Scientist: The target is a bacterial acyl carrier protein, with this sequence: MKETKQLLKDLKNLISKETGVSREEIALNSHFEEDLNIDTFEFANLMISVEEVFNVEINPEDIEKIKTVQNLLHFLEDNL

The starting nanobody is: EVQLVESGGGLVQAGGSLRLSCVASGIIRPLVWMAWYRQPPGNERDWVATIAGDRTYYADSVKGRFTVSRDNAKNTLYLQMNSLEPEDTATYYCWDLGNNIWGQGTLVTVSS

The predicted pose of the binder on its target:
């Protein structure tokens, strides 16, 4: 879907900006910690940025489910 | 190493107030995303409140009665609990996402 492709592009840009991981390294199935080496502190800051940029609330139950880029994308699709 | 220690729990009558504290020690990284949970006797642990950056969020069951706050100079997270009800009886835990650590809990008992 065109909106999903744009959302993924925007999400990859944000992840790259906040963590320093290159956009080319970010895939839908990338695990934030295991594949992208984004630790829990960086992840916490990324979640704050996602909340601010996309104007969503990420509660602790959502945090527990967000392990991959695809998980975060699906969360955004459901909450935008 | 990072430790979180909750305090301030106790026995209170319905309608009363308590203030819980969560003191962090051994901090290597700033505390940016923290939450309070509670576990009622015999039940699962439930989310209560979150402070993330400058934003605060509350579970519907406590909204308007509970206030989460943080004192960065003391590395302390607070939960002000007002208008307590027997249903608020639980062990209360604090959690820090960035360090991925839980406290040991503090028991709050609200009598009718």
């Amino acid at each position: 879907m065109k909106e999903t492709k744009q959302l993924l592009k925007d999400l990859k840009n944000l992840i790259s900006k906040e963590t320093g991981v290159s956009r080319e390294e970010i895939a839908l199935n990338s695990h934030f910690e295991e594949d992208l080496n984004i630790d829990t502190f960086e992840f916490a800051n990324l979640m704050i940025s996602v909340e601010e940029v996309f104007n969503v609330e990420i509660n602790p139950e959502d945090i527990e489910k967000i392990k991959t880029v695809q998980n975060l994308l699906h969360f955004l699709e459901d909450n935008l | 190493e990072v430790q979180l220690v909750e305090s301030g729990g106790g026995l209170v009558q319905a309608g009363g107030s308590l203030r819980l504290s969560c003191v962090a020690s051994g901090i290597i990284r700033p505390l940016v995303w923290m939450a309070w949970y509670r576990q009622p006797p015999g039940n699962e642990r439930d989310w209560v409140a979150t402070i993330a950056g400058d934003r605060t969020y509350y579970a519907d069951s406590v909204k308007g009665r509970f206030t989460v706050s943080r004192d960065n100079a003391k590395n302390t997270l607070y939960l002000q609990m007002n208008s307590l009800e027997p249903e608020d009886t639980a062990t209360y835990y604090c959690w820090d996402l960035g360090n991925n650590i839980w406290g040991q809990g503090t028991l709050v008992t609200v009598s009718s």

Colleague: All structures and binding outcomes here are computed predictions, not laboratory measurements.

Scientist: Numbering each chain sequentially, the first round makes the binder edits G53->D and G98->N. What happens?

Colleague: G53 only grazes the target's I48, while G98 uses its backbone to hydrogen-bond with the target's T40 and F41. The variant is predicted to bind far more weakly than the start, and no reliable pose emerges. A side chain at 98 may crowd that close backbone approach, but either edit could be responsible.

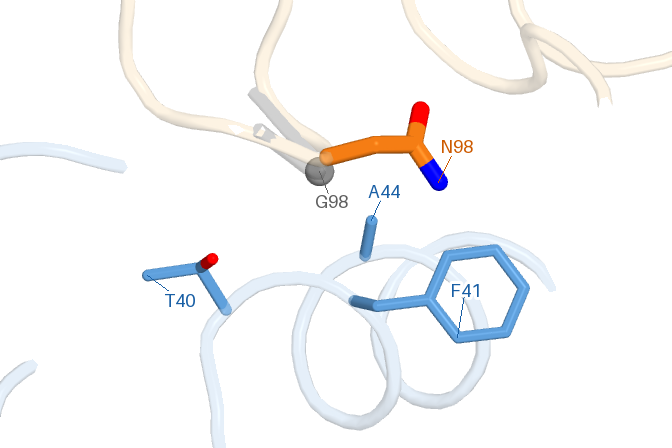
G98->N is shown on the earlier design's pose near target T40, F41 and A44, with the old residue gray, the new one orange and the target's residues blue. Throughout, dashed lines are the polar contacts of just the one model drawn; only those that persist from model to model count as bonds in the text.

Scientist: What about L97->M with G98->Q?

Colleague: L97 rests against the target's F43, A44 and I63, next to the backbone bonds of G98. This pair scores far below the start and has no dependable placement. Two longer side chains may not fit so near the target's helix.

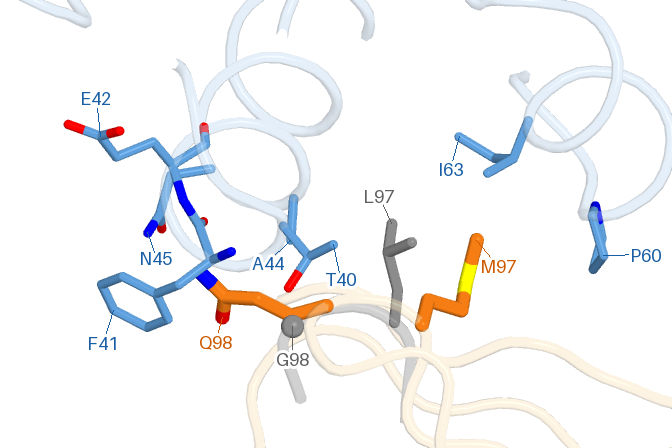
L97->M and G98->Q are laid onto the earlier pose, near target residues including T40, F41, A44 and I63.

Scientist: And V32->D alone?

Colleague: V32 touches the target's I48. Predicted affinity is much lower, and the binding arrangement becomes uncertain. Aspartate probably pays heavily for giving up water beside a hydrocarbon side chain. The start remains the best design so far.

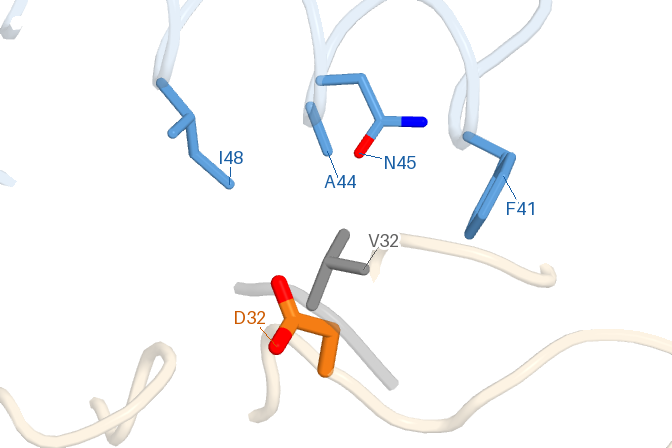
V32->D is shown with target F41, A44, N45 and I48.

Scientist: The next round combines V32->I and W33->Y. How does it fare?

Colleague: Both old residues touch the target's I48, and W33 also reaches its I58, P60 and I63. The pair is predicted to bind more tightly, so both edits carry forward. I32 contacts target F41, A44, N45 and I48, and Y33 hydrogen-bonds to the backbone of target I58. Fuller hydrophobic packing or the new hydroxyl could explain the gain, and this round doesn't separate them.

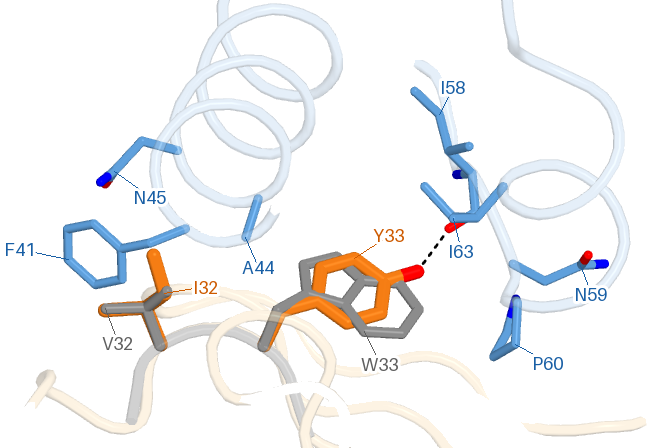
V32->I and W33->Y appear with target residues including F41, A44, N45 and I58.

Scientist: On that design, what does G98->S do?

Colleague: Here the glycine's backbone bonds to the target's T40. Serine is expected to hurt, so glycine stays. The bond survives and serine adds contact with target F41, so the contacts don't explain the loss. The loop may need a backbone shape that glycine adopts more easily.

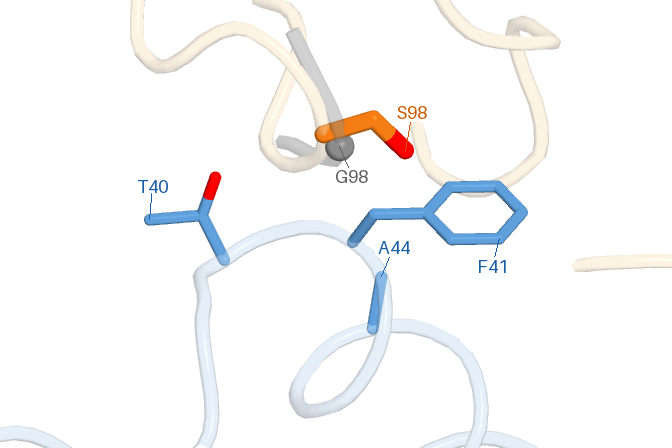
G98->S is shown beside target T40, F41 and A44.

Scientist: How about Y33->R together with L97->N?

Colleague: Y33 bonds to the backbone of target I58, and L97 lies against target A44 and I63. The edits are predicted to destabilize the complex greatly, leaving no trustworthy pose. Both put strongly polar groups near a largely hydrophobic patch, a plausible cost that can't be assigned to just one.

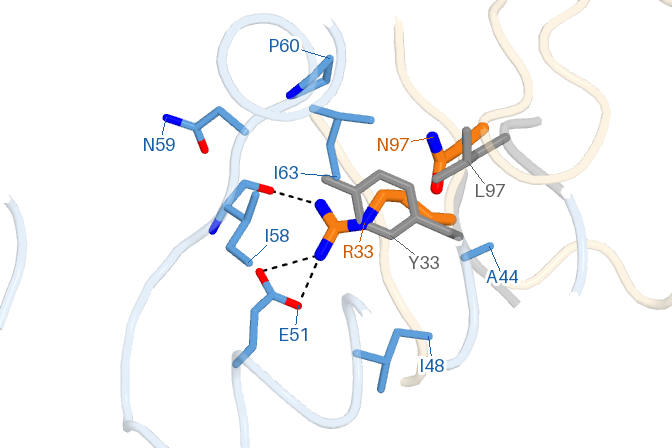
Y33->R and L97->N appear with target residues including A44, I48, I58 and I63.

Scientist: What comes of G53->R?

Colleague: With no side chain, G53 hardly reaches the target's I48. Arginine scores above the best design so far and is kept. It lies along I48 and forms a salt bridge with target E52. Meanwhile, binder Y33 gains contact with target I48, P60 and I63, and binder R55 loses its bond to the backbone of target E51. A side chain long enough to cover I48 may be what helps, along with the closer fit nearby.

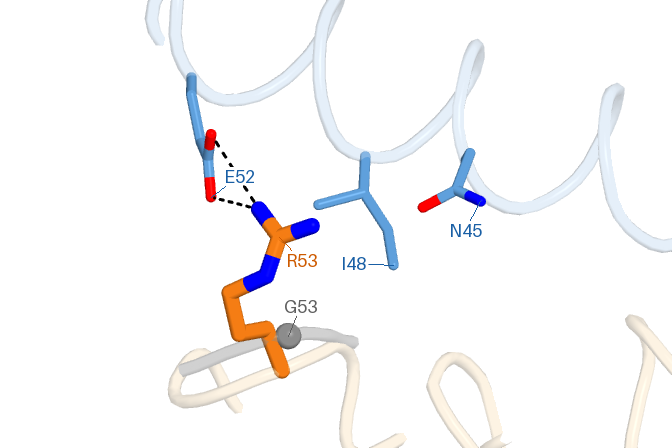
G53->R is shown with target N45, I48 and E52.

Scientist: And L97->V?

Colleague: Leucine still meets the target's A44 and I63. With valine, the design is predicted to bind far more weakly and can't be placed reliably, so leucine stays. Valine is also hydrophobic, but it is shorter and branches nearer the backbone, which suggests that reach and shape matter here.

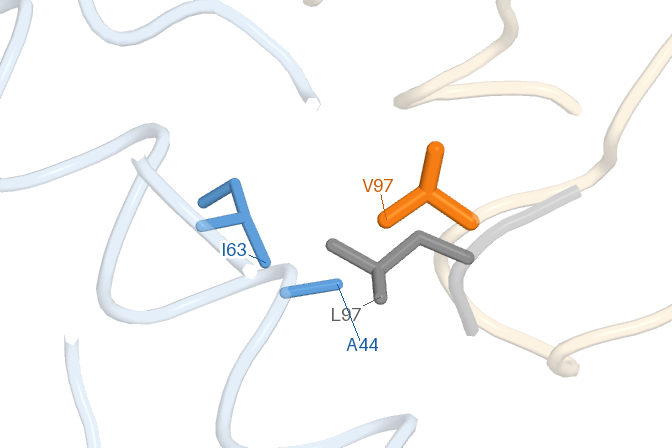
L97->V is shown beside target A44 and I63.

Scientist: What does R55->F do in CDR2?

Colleague: At this stage R55 hydrogen-bonds to the backbone of the target's V56. Predicted affinity is lower, and the edit is dropped. Phenylalanine leans on target E52, but its ring can't donate that hydrogen bond and probably suits this acidic area less well than arginine does.

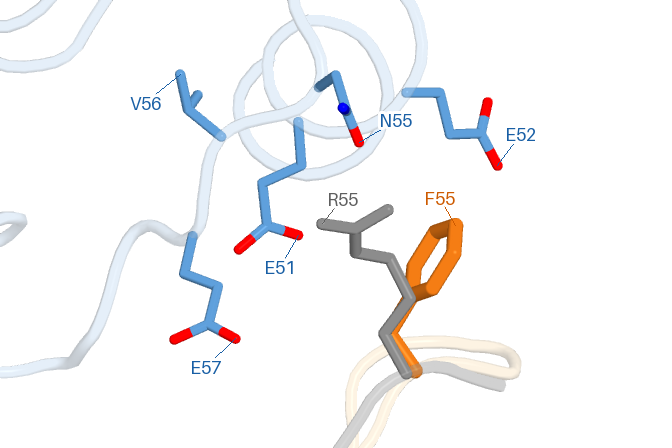
R55->F appears with target E51, E52, N55, V56 and E57.

Scientist: And the binder's Y57->R?

Colleague: The tyrosine hydrogen-bonds to the target's E51 and touches its E57, I58 and N59. The variant scores about level with the best design so far, so tyrosine stays. Arginine makes a salt bridge with target E51, still touches E57 and N59, and hydrogen-bonds to N59 and the I58 backbone. The cost of dehydrating and ordering a flexible, charged side chain may cancel those gains.

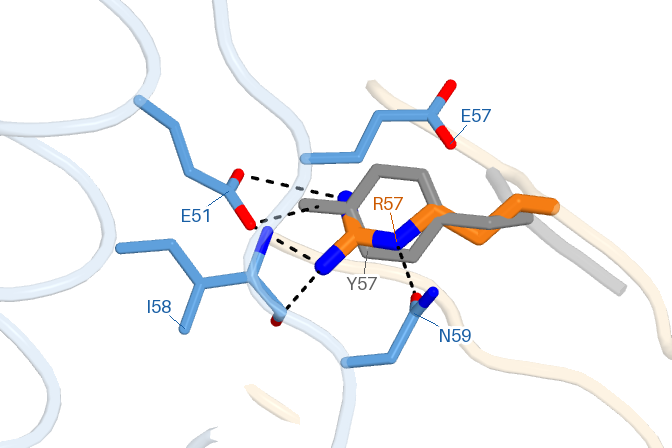
Y57->R is shown with target E51, E57, I58 and N59.

Scientist: What happens with R53->G and R55->G together?

Colleague: R53 covers target I48 and pairs with target E52, while R55 bonds to the backbone of target V56. The double edit is expected to hurt badly, and no convincing pose remains, so both arginines stay. Glycines remove those side-chain contacts and may loosen the loop. Earlier designs hold a pose with G53, which hints that losing R55 contributes.

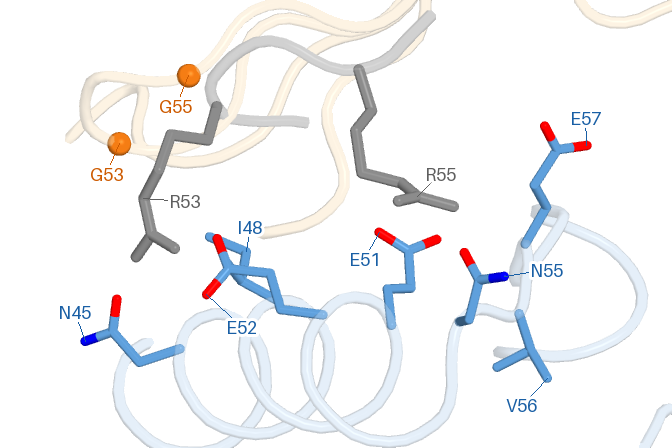
R53->G and R55->G appear with target residues including I48, E52 and V56.

Scientist: What about reversing the charge with R53->E?

Colleague: That replaces the arginine touching target I48 and E52. Predicted affinity is essentially unchanged, and R53 is retained. Glutamate loses the salt bridge but still lies against I48. Binder R55 regains its bond to the backbone of target E51, while binder A52 loses contact with I48. Covering I48 therefore seems more important than charge, though the restored bond may compensate.

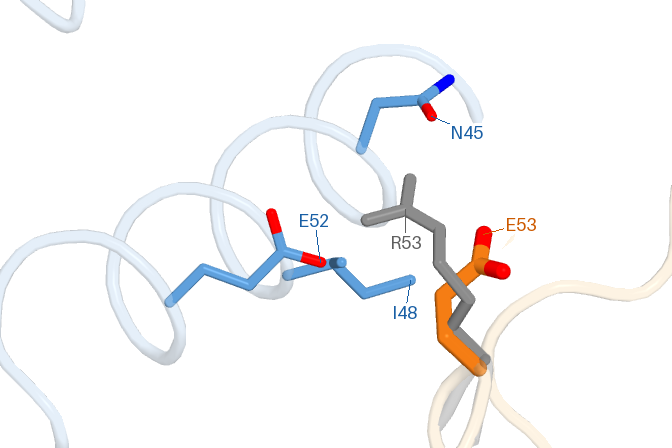
R53->E is shown with target N45, I48 and E52.

Scientist: How does Y57->T with G98->K fare?

Colleague: Y57 bonds to the target's E51 and lies along its E57, I58 and N59, and G98 makes backbone bonds to its T40 and F41. The pair scores far below the best design so far, with no clear binding arrangement. Threonine has less reach than tyrosine, and lysine is bulky where even serine is unfavorable, so both may contribute.

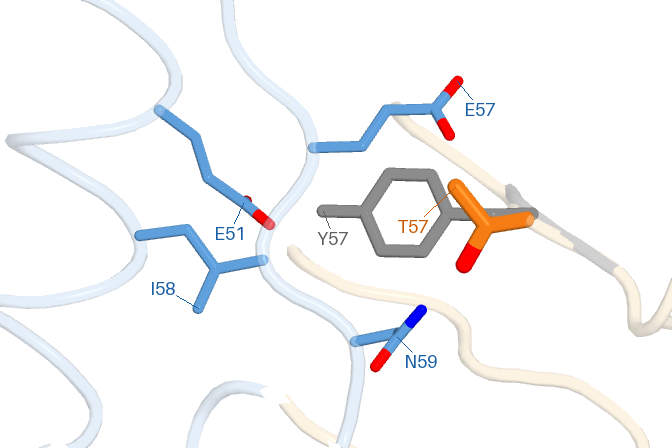
Y57->T is laid onto the earlier pose beside target E51, E57, I58 and N59.

Scientist: And I32->M with Y33->N?

Colleague: I32 sits among the target's F41, A44, N45 and I48. Y33 touches its I48, P60 and I63 and bonds to its I58 backbone. These edits are predicted to destabilize the complex severely and are discarded. Without a reliable pose the cause is uncertain, but a flexible methionine and a small, polar asparagine may fill this surface poorly.

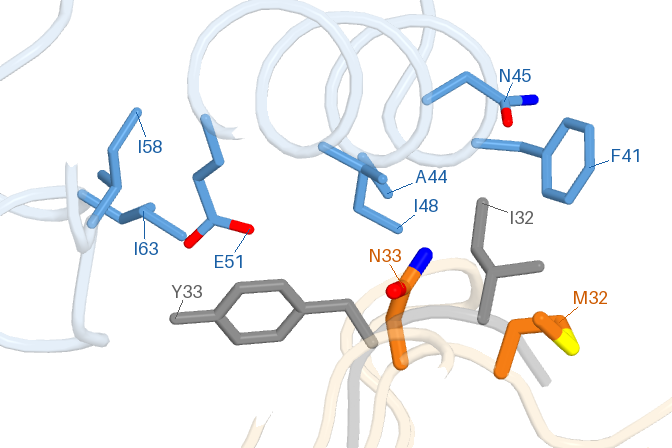
I32->M and Y33->N appear with target residues including F41, I48, I58 and I63.

Scientist: What does I28->T do in CDR1?

Colleague: I28 has no consistent contact with the target. The variant is predicted to bind far more tightly and becomes the best design so far. Threonine has no lasting contact either, but the binder shifts. Its Y33 now touches and hydrogen-bonds to target E51, leaving I58, P60 and I63, and its R53 gains a bond to the backbone of target N45. The effect looks indirect, perhaps through loop shape, since contacts at 28 can't explain it.

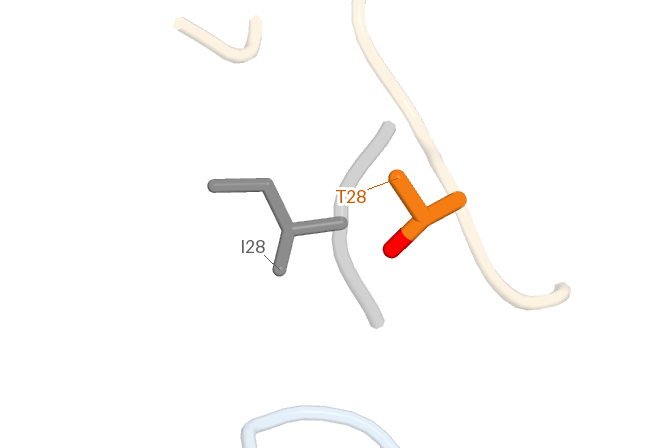
I28->T is shown with the old binder laid onto the new pose and no target residue near enough to draw.

Scientist: And L97->D on that design?

Colleague: L97 now nestles among the target's F43, A44, M47 and I63. Predicted affinity is far lower with aspartate, and no credible pose is found, so leucine stays. Burying a short, charged side chain in that hydrophobic patch is probably very costly.

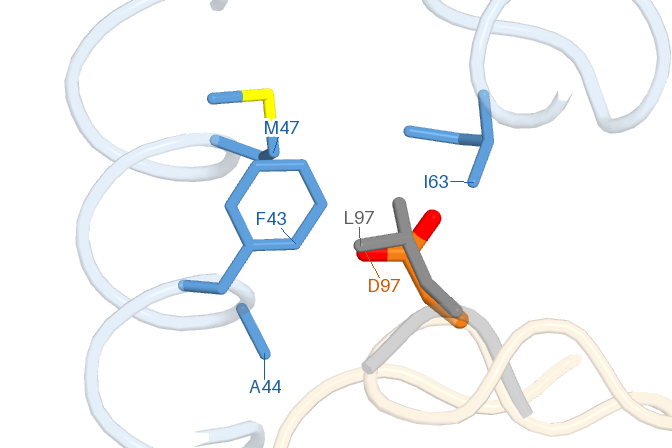
L97->D is laid onto the earlier pose beside target F43, A44, M47 and I63.

Scientist: Which design is best overall?

Colleague: The one carrying I28->T, V32->I, W33->Y and G53->R. It scores far above the start, and its interface is predicted with confidence. Its sequence is: EVQLVESGGGLVQAGGSLRLSCVASGITRPLIYMAWYRQPPGNERDWVATIARDRTYYADSVKGRFTVSRDNAKNTLYLQMNSLEPEDTATYYCWDLGNNIWGQGTLVTVSS

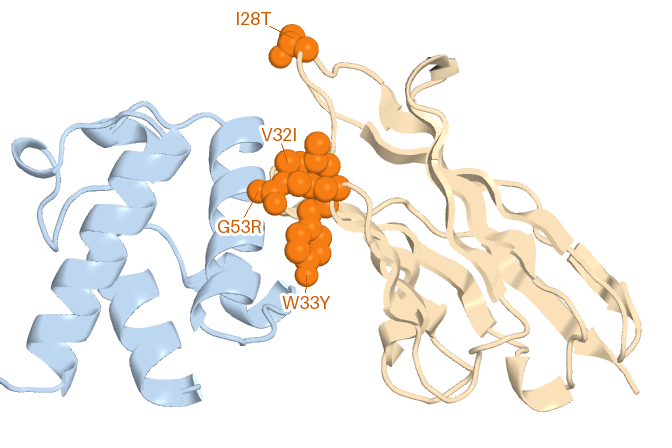
The whole final complex shows the target in pale blue, the binder in pale orange and the side chains that differ from the start as orange spheres.

Scientist: So what does this target want from a binder?

Colleague: The predictions favor well-fitted hydrophobic side chains against its helices: leucine at binder position 97 for target F43, A44, M47 and I63, and isoleucine at 32 paired with tyrosine at 33, spanning target F41 to E51. The binder's Y37, W95 and W102 also meet target P60, and its R29 pairs with target D39, though no round tests them.

In the binder's CDR2, they favor a long side chain of either charge at 53 to cover target I48, arginine over phenylalanine at 55, and tyrosine or arginine at 57. Elsewhere they prefer glycine at 98 and threonine at 28, although that threonine makes no steady contact. They argue against aspartate at 32 or 97, shortening the leucine at 97, adding a side chain at 98, and reducing both 53 and 55 to glycine.